Designing a minibinder against an HPt domain, one step at a time

The target is an HPt domain-containing protein from Cyclobacteriaceae, possibly just one domain of it: MIMSNTPPINFENIDEMADGDADFKAELVAAIYASLIELKEKYLEGAEDQNEETIHLIRHKVKPTLALFEIDKLSNIIQEGKNIIAEKGFKDDFIEHLDAFLDAWQEAFDYISEKIKEE

The starting design is a 65-residue minibinder: SEAKVRGLKTEARIQKRLFQRLERKGFITPELRQDFEDFMAIRRGELEAEGVEDEAEFHELLVLD

Predicted structure:
Amino acid sequence: MIMSNTPPINFENIDEMADGDADFKAELVAAIYASLIELKEKYLEGAEDQNEETIHLIRHKVKPTLALFEIDKLSNIIQEGKNIIAEKGFKDDFIEHLDAFLDAWQEAFDYISEKIKEE
Amino acid sequence: SEAKVRGLKTEARIQKRLFQRLERKGFITPELRQDFEDFMAIRRGELEAEGVEDEAEFHELLVLD
């Protein structure tokens, strides 16, 4: 079964922000791509080190990008991670959450990577 | 490093342009403004850690209008 879902990244917002400026659109797409790479790197670093501050900083750093381009699945998962860490620390529930994070991250990353190739 | 500083500044310019476009469109809420301010505060700290201390440049890159 093939399920058609809301795209992981809202390119209609990207197109609206670019307003016909192709160079600016390329910069936005590159910034999203770079933000996703840094997000995974820092989130996994914080998880491995059990360092809540590292995860807090990267969560806040990427928040405007995720909100603006409606990367909602990943944003919601990251917010859930904040609650899990605060309530239960870096134990089994966080480990399960980390699997969900990696899945959502990969979905968004594959989507943006395919969009870069279409450019 | 110089490459890291260049990347940090470029990302800040993009975020400031995003803020400005959202502001023109009337989409800036108090929460969204705070999200952009938090980003800029983190970016300032990262630039300071790399040795950047130019206040005029910080104003150009990081202060939201």
């Amino acid at each position: 079964m093939i399920m058609s879902n809301t795209p992981p990244i809202n390119f209609e917002n990207i197109d609206e922000m670019a307003d016909g400026d192709a160079d600016f659109k390329a910069e936005l797409v590159a910034a999203i791509y770079a933000s996703l790479i840094e997000l995974k790197e820092k989130y996994l670093e914080g998880a491995e080190d059990q360092n809540e501050e590292t995860i807090h900083l990267i969560r806040h750093k990427v928040k405007p990008t995720l909100a603006l381009f409606e990367i909602d699945k990943l944003s919601n998962i990251i917010q859930e991670g904040k609650n899990i860490i605060a309530e239960k620390g870096f134990k089994d529930d966080f480990i399960e959450h980390l699997d969900a994070f990696l899945d959502a991250w990969q979905e968004a990353f594959d989507y943006i990577s395919e969009k870069i190739k279409e450019e | 490093s110089e490459a890291k500083v260049r990347g940090l500044k470029t990302e800040a310019r993009i975020q400031k342009r995003l803020f400005q476009r959202l502001e023109r469109k009337g989409f800036i809420t108090p929460e969204l403004r705070q999200d952009f301010e938090d980003f800029m505060a983190i970016r300032r700290g990262e630039l300071e850690a790399e040795g950047v201390e130019d206040e005029a440049e910080f104003h150009e890159l990081l202060v939201l209008d």

The site is mostly helical. The binder's first helix lies against a nonpolar patch formed by target Met17, Phe24, Leu28 and Leu68, with the target's acidic Glu27 and Glu38 nearby. Its second helix follows a more basic stretch of the target, including Leu57, His60, Lys61, Lys63 and Pro64.

All structures and outcomes here are model predictions, untested by experiment. Each step changes the binder, starting from the best design so far, and is carried forward only if it ranks higher.

What does Glu11→Asp do in the first helix?

Result: The ranking is about the same. Glu11 sits close to target Glu38, which is also negative, and the shorter aspartate makes no lasting contact. Separating the two charges brings no clear benefit, so Glu11 stays.

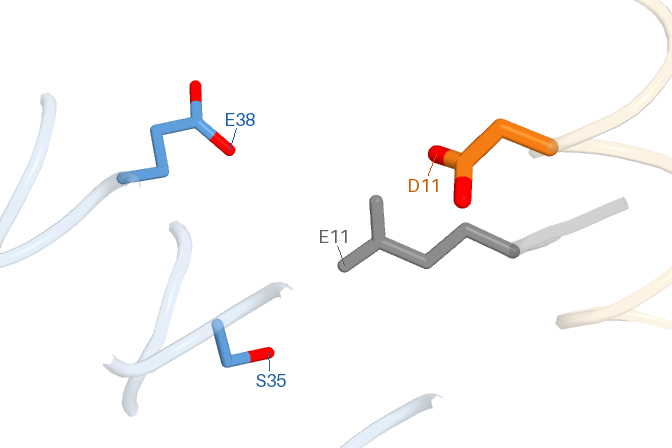
Glu11→Asp near target Ser35 and Glu38, with the old side chain gray, the new one orange and the target's residues blue. Each close-up shows one of several predicted models, with close polar atoms joined by dashes; some don't hold up in repeat predictions, and the text doesn't count them.

How does Gln15→His fare, one turn along?

Result: Predicted binding is essentially unchanged. Glutamine only grazes target Thr65, and the polar ring of histidine does no more.

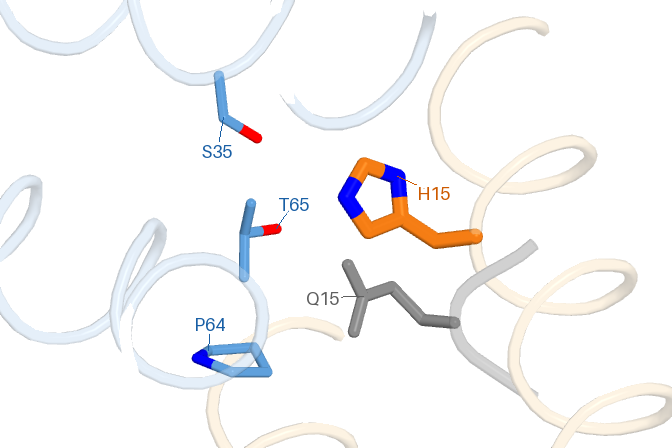
Gln15→His beside target Ser35, Pro64 and Thr65.

What about Ala56→Glu in the third helix?

Result: It is expected neither to help nor to hurt. Neither side chain engages the target, so the added negative charge has no evident partner there.

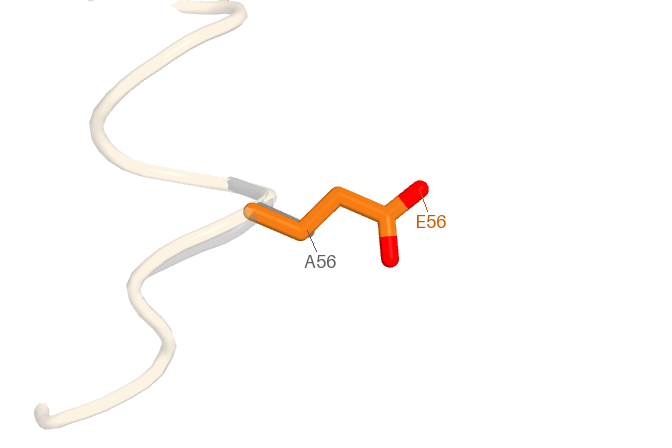
Ala56→Glu, with the old binder laid onto the new pose and no target residue close enough to draw.

What happens with Arg21→Met in the first helix?

Result: The variant is predicted to bind more weakly. Arg21 rests against target Phe24. Methionine is also long and flexible, though uncharged, but with it the model cannot place the binder reliably, leaving no new contacts to interpret.

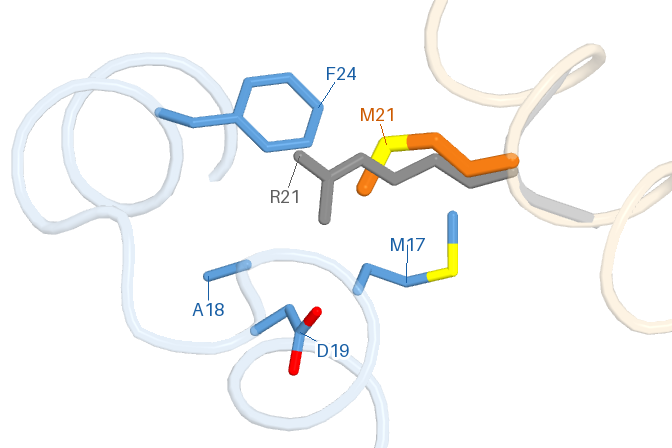
Arg21→Met laid onto the earlier pose, near target Met17, Ala18, Asp19 and Phe24.

How does Arg21→Phe compare?

Result: It ranks lower than the best design so far. An aromatic ring could in principle replace arginine against target Phe24, but no dependable binding arrangement emerges. A plausible pairing of side chains does not guarantee a fit.

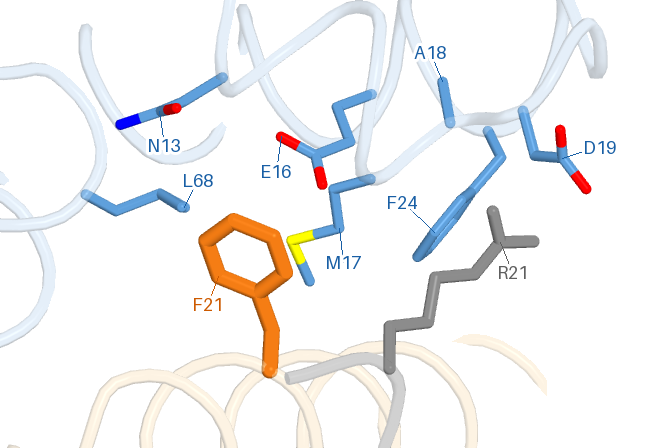
Arg21→Phe among target residues including Met17, Ala18, Asp19 and Phe24.

What does Asp35→Val do in the second helix?

Result: The change is expected to hurt. Asp35 lies against target Lys63 and Pro64 and forms a salt bridge with the lysine. Valine cannot supply that charge pair, which may be why the binder's placement becomes uncertain.

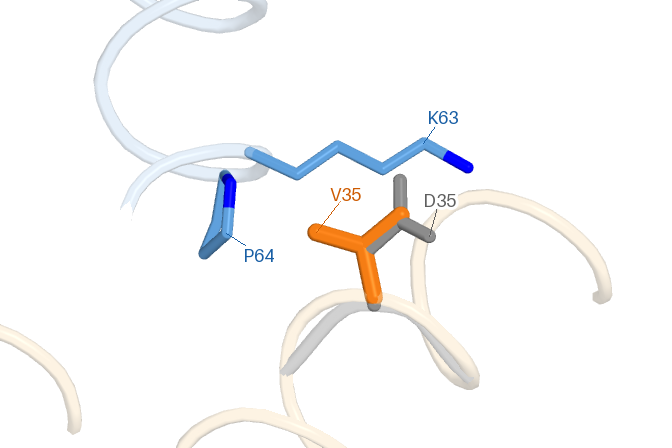
Asp35→Val laid onto the earlier pose, beside target Lys63 and Pro64.

Back in the first helix, what about Arg21→Val?

Result: It ranks about level, and arginine stays. Valine keeps the contact with target Phe24. A positive charge therefore seems dispensable here in the starting design, and the contacts do not explain why valine is tolerated when methionine and phenylalanine are not.

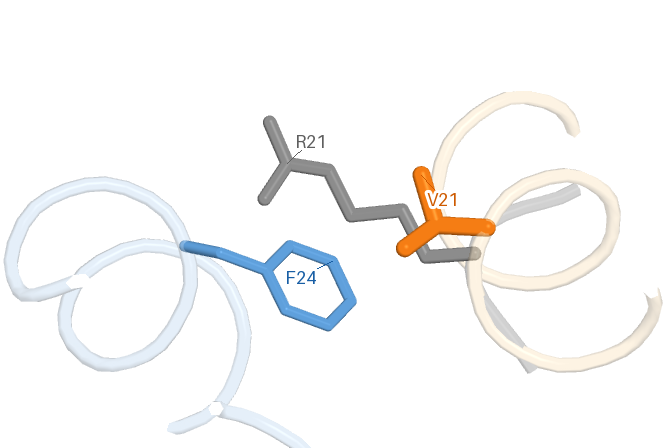
Arg21→Val beside target Phe24, with the old binder laid onto the new pose.

What comes of Leu22→Trp + Phe36→Tyr?

Result: By the model, this variant is less likely to bind. Leu22 in the first helix meets target Met17 and Leu68, while Phe36 in the second meets target Pro64. With both enlarged, the binder finds no convincing position. Crowding is a possible cause, but neither change can be blamed alone.

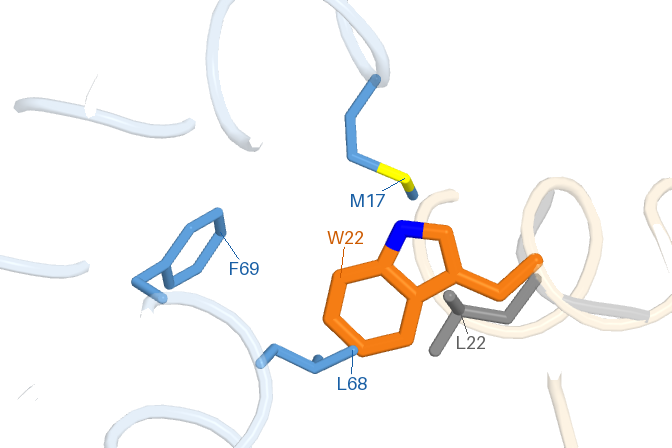
Leu22→Trp laid onto the earlier pose, near target Met17, Leu68 and Phe69.

How does Arg21→Tyr + Lys25→Tyr fare?

Result: The pair ranks lower. Arg21 touches target Phe24, whereas Lys25, a turn further along the first helix, has no regular partner. Replacing both with aromatic rings leaves the pose unresolved. This echoes phenylalanine at position 21, although the two changes cannot be separated.

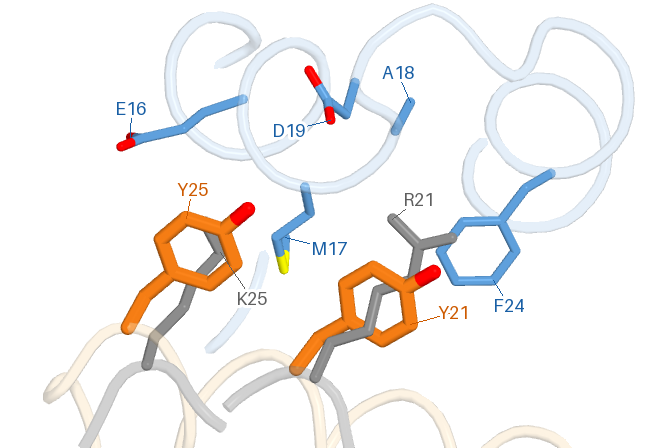
Arg21→Tyr + Lys25→Tyr near target Glu16, Met17, Ala18, Asp19 and Phe24.

What happens with Arg17→Glu + Lys25→Met, both in the first helix?

Result: The binder is predicted to bind far more tightly, and both changes are carried forward. Arg17 had a salt bridge with target Glu27, while the new glutamate has no persistent contact. Met25 brushes target Met17 and Phe24, where lysine made no lasting contact. A nonpolar side chain may suit the edge of this patch, but a lost salt bridge and a light touch hardly explain so large a gain. The credit belongs to the pair.

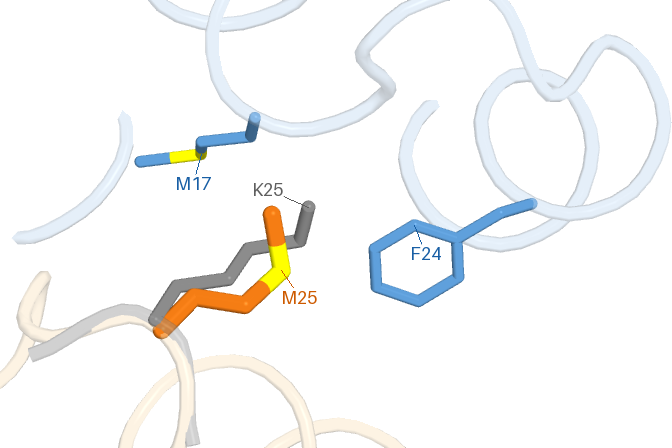
Lys25→Met near target Met17 and Phe24, with the old binder laid onto the new pose.

What does Gln15→Phe do?

Result: It is expected to help, and it joins the best design so far. Gln15 has no consistent contact at this stage, but phenylalanine settles against target Thr65 and the binder shifts. Binder Ile14 now meets target Glu27, Leu28 and Ala31, while binder Leu22, Phe27 and Leu32 lose touch with target Phe24, Met17 and Pro64, respectively. Since histidine made no difference earlier, a larger, less polar ring may be what matters, though the gain could also come through the shift.

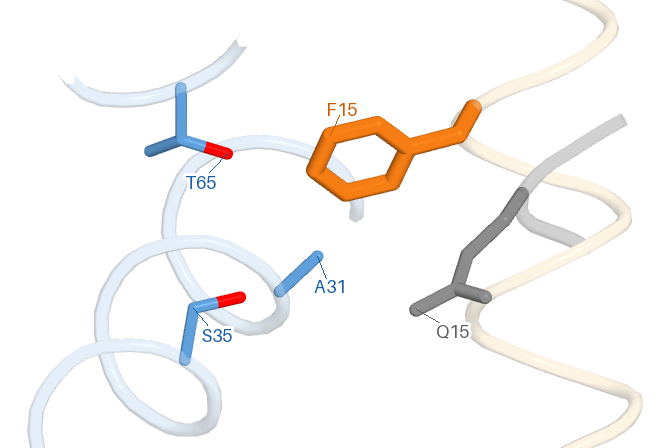
Gln15→Phe beside target Ala31, Ser35 and Thr65.

How does Arg21→Met fare in this design?

Result: It ranks far lower, so arginine stays. Besides touching target Phe24, Arg21 now forms a salt bridge with target Asp21 and hydrogen bonds to the backbone of target Met17 and Ala18. Methionine cannot replace those polar links, and the model no longer settles on a pose. The richer network probably explains why the same change costs more than before.

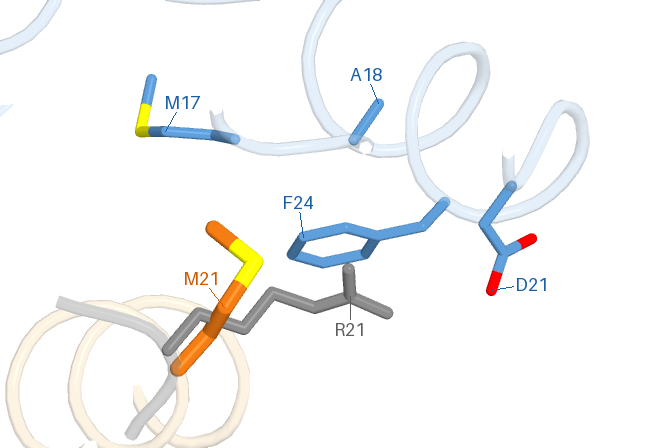
Arg21→Met with target Met17, Ala18, Asp21 and Phe24.

What about Phe39→Tyr in the second helix?

Result: The model finds this variant more likely to bind, and it is kept. Both rings lie against target Lys61. Tyrosine's hydroxyl may suit the partly polar surroundings of a lysine, but no new contact accounts for the improvement.

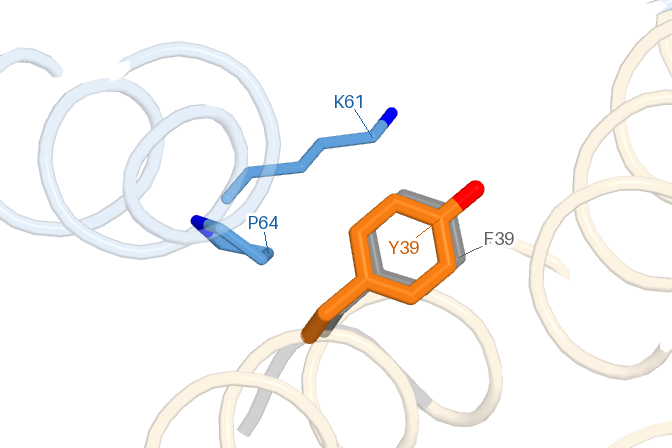
Phe39→Tyr beside target Lys61 and Pro64.

What does Tyr39→Met do at the same position?

Result: It ranks far higher and becomes the best design so far. Methionine keeps the contact with target Lys61 and also reaches target Pro64, while binder Phe15 gains a contact with target Ala31. A flexible nonpolar chain probably fits the lysine's hydrocarbon stem and the proline ring better than either rigid aromatic does.

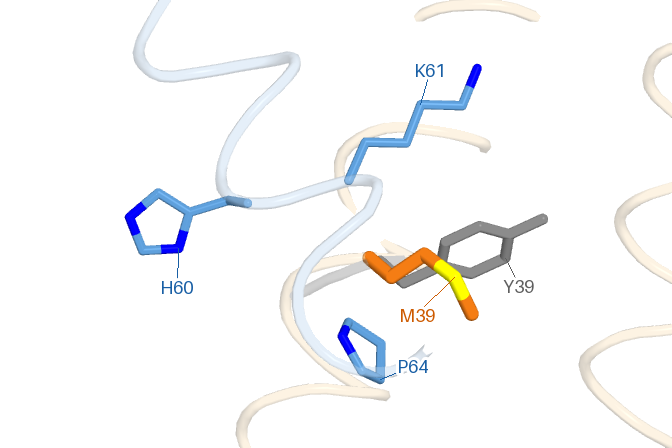
Tyr39→Met with target His60, Lys61 and Pro64.

How does Gln20→Lys fare in the first helix?

Result: Predicted binding hardly moves. Although the position adjoins binder Arg21, neither glutamine nor lysine holds a contact with the target. Consecutive residues in a helix point in different directions and can have very different roles.

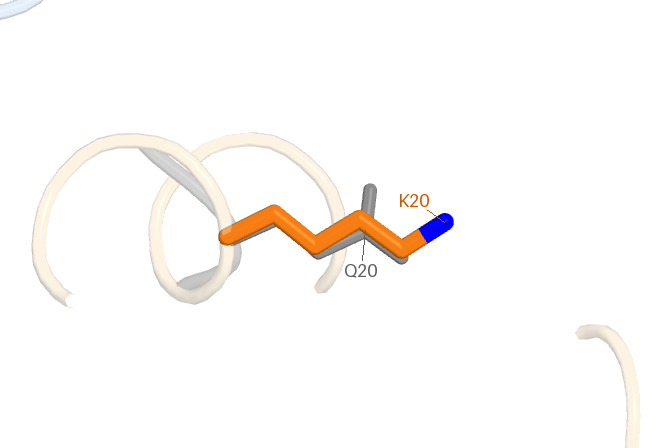
Gln20→Lys, with no target residue close enough to draw.

What happens with Ile42→Asn in the second helix?

Result: The binder is predicted to bind more weakly. Isoleucine nestles against target Leu57, His60 and Lys61. Asparagine still touches Leu57 and Lys61 and adds a hydrogen bond to the Leu57 backbone, but loses His60. Elsewhere, binder Glu11 gains a salt bridge with target Lys61, and binder Leu18 and Leu22 reach target Phe24. In exchange, binder Arg13 loses its salt bridge with target Glu27, and binder Ile14 leaves target Glu27 and Leu28. The new interactions apparently do not repay those lost, and Ile42 stays.

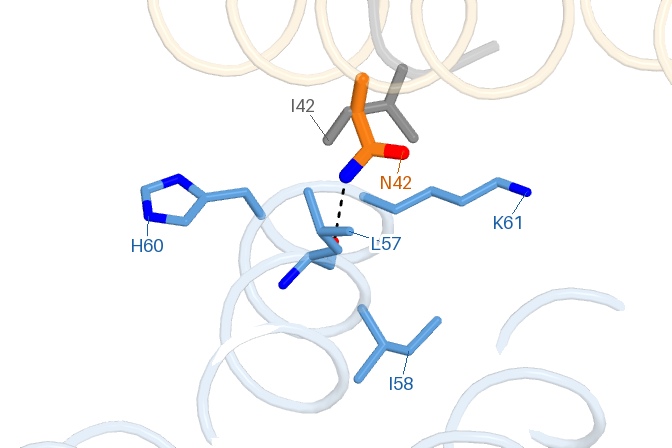
Ile42→Asn near target Leu57, Ile58, His60 and Lys61.

What does Glu46→Gln do, a turn further on?

Result: The two designs rank about equally, so glutamate stays. Glu46 leans on target Lys61 and forms a salt bridge with it, but also sits near the like charge of target Glu38. Glutamine remains against Lys61 and hydrogen bonds to both, while binder Met39 loses its contact with that lysine. Giving up an attraction and a repulsion together may roughly balance out.

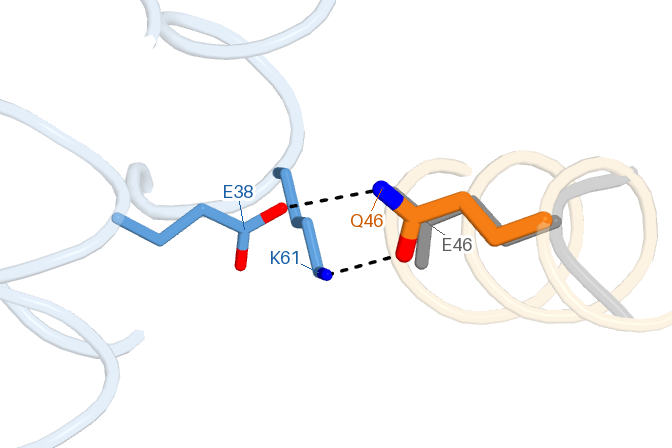
Glu46→Gln with target Glu38 and Lys61.

What comes of Glu50→Gln + His59→Ala?

Result: By the model, binding is about as likely as before. These positions, in the second and third helices, make no sustained contact with the target in either version, which fits the lack of effect.

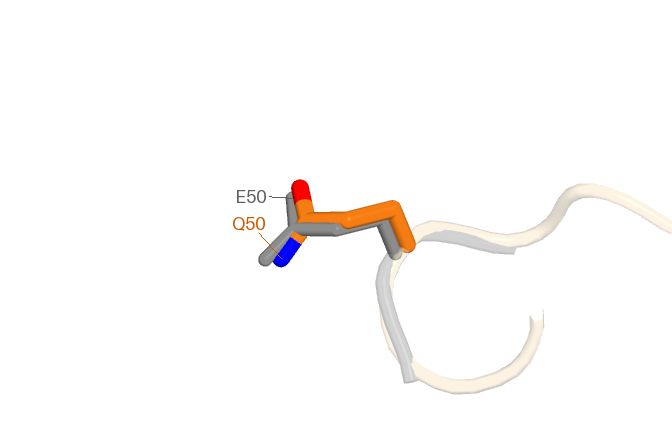
Glu50→Gln, with no target residue close enough to draw.

How does Met39→Lys fare?

Result: It is expected to hurt greatly, and methionine stays. Met39 lies against target Lys61 and Pro64, and with lysine in its place the model finds no trustworthy pose. Both chains are flexible, so the likely problem is a positive charge in a close-packed spot beside target Lys61 and Lys63.

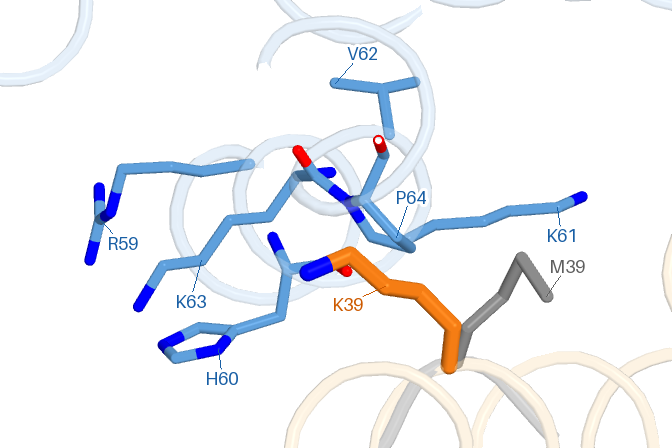
Met39→Lys laid onto the earlier pose, near target residues including His60, Lys61, Lys63 and Pro64.

The best design overall carries Gln15→Phe + Arg17→Glu + Lys25→Met + Phe39→Met and ranks far higher than the start, with a confidently predicted interface: SEAKVRGLKTEARIFKELFQRLERMGFITPELRQDFEDMMAIRRGELEAEGVEDEAEFHELLVLD

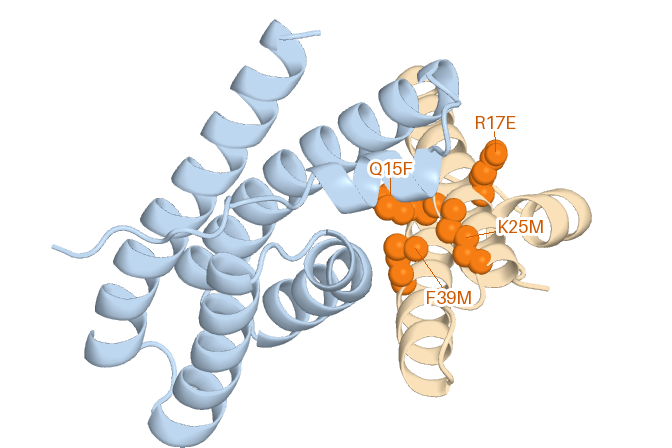
The whole final complex, with the target pale blue, the binder pale orange and the side chains that differ from the start as orange spheres.

What does this target want from a binder? Along the first helix, the predictions favor a nonpolar face. In the final design, binder Ile14 and Phe15 meet target Ala31, binder Leu18 and Leu22 together cover target Met17, Leu28, Leu68 and Phe69, and binder Met25 and the loop residue Phe27 lie over target Glu16 and Met17. Binder Glu17 ends up against target Phe24, but its benefit is seen only together with Met25. Arginine is favored at binder position 21 once it can reach target Asp21 and the neighboring backbone.

Along the second helix, the predictions favor side chains that complement the target's lysines: acidic Asp35 for target Lys63, flexible, uncharged Met39 against target Lys61 and Pro64, and nonpolar Ile42 against target Leu57, His60 and Lys61. Binder position 46 accepts either glutamate or glutamine.

In the binder, the predictions argue against lysine at 39, asparagine at 42, valine at 35, and methionine or phenylalanine at 21, as well as the bulky aromatic pairs tried at 22 and 36 and at 21 and 25. The changes tried at 11, 20, 50, 56 and 59 make little predicted difference.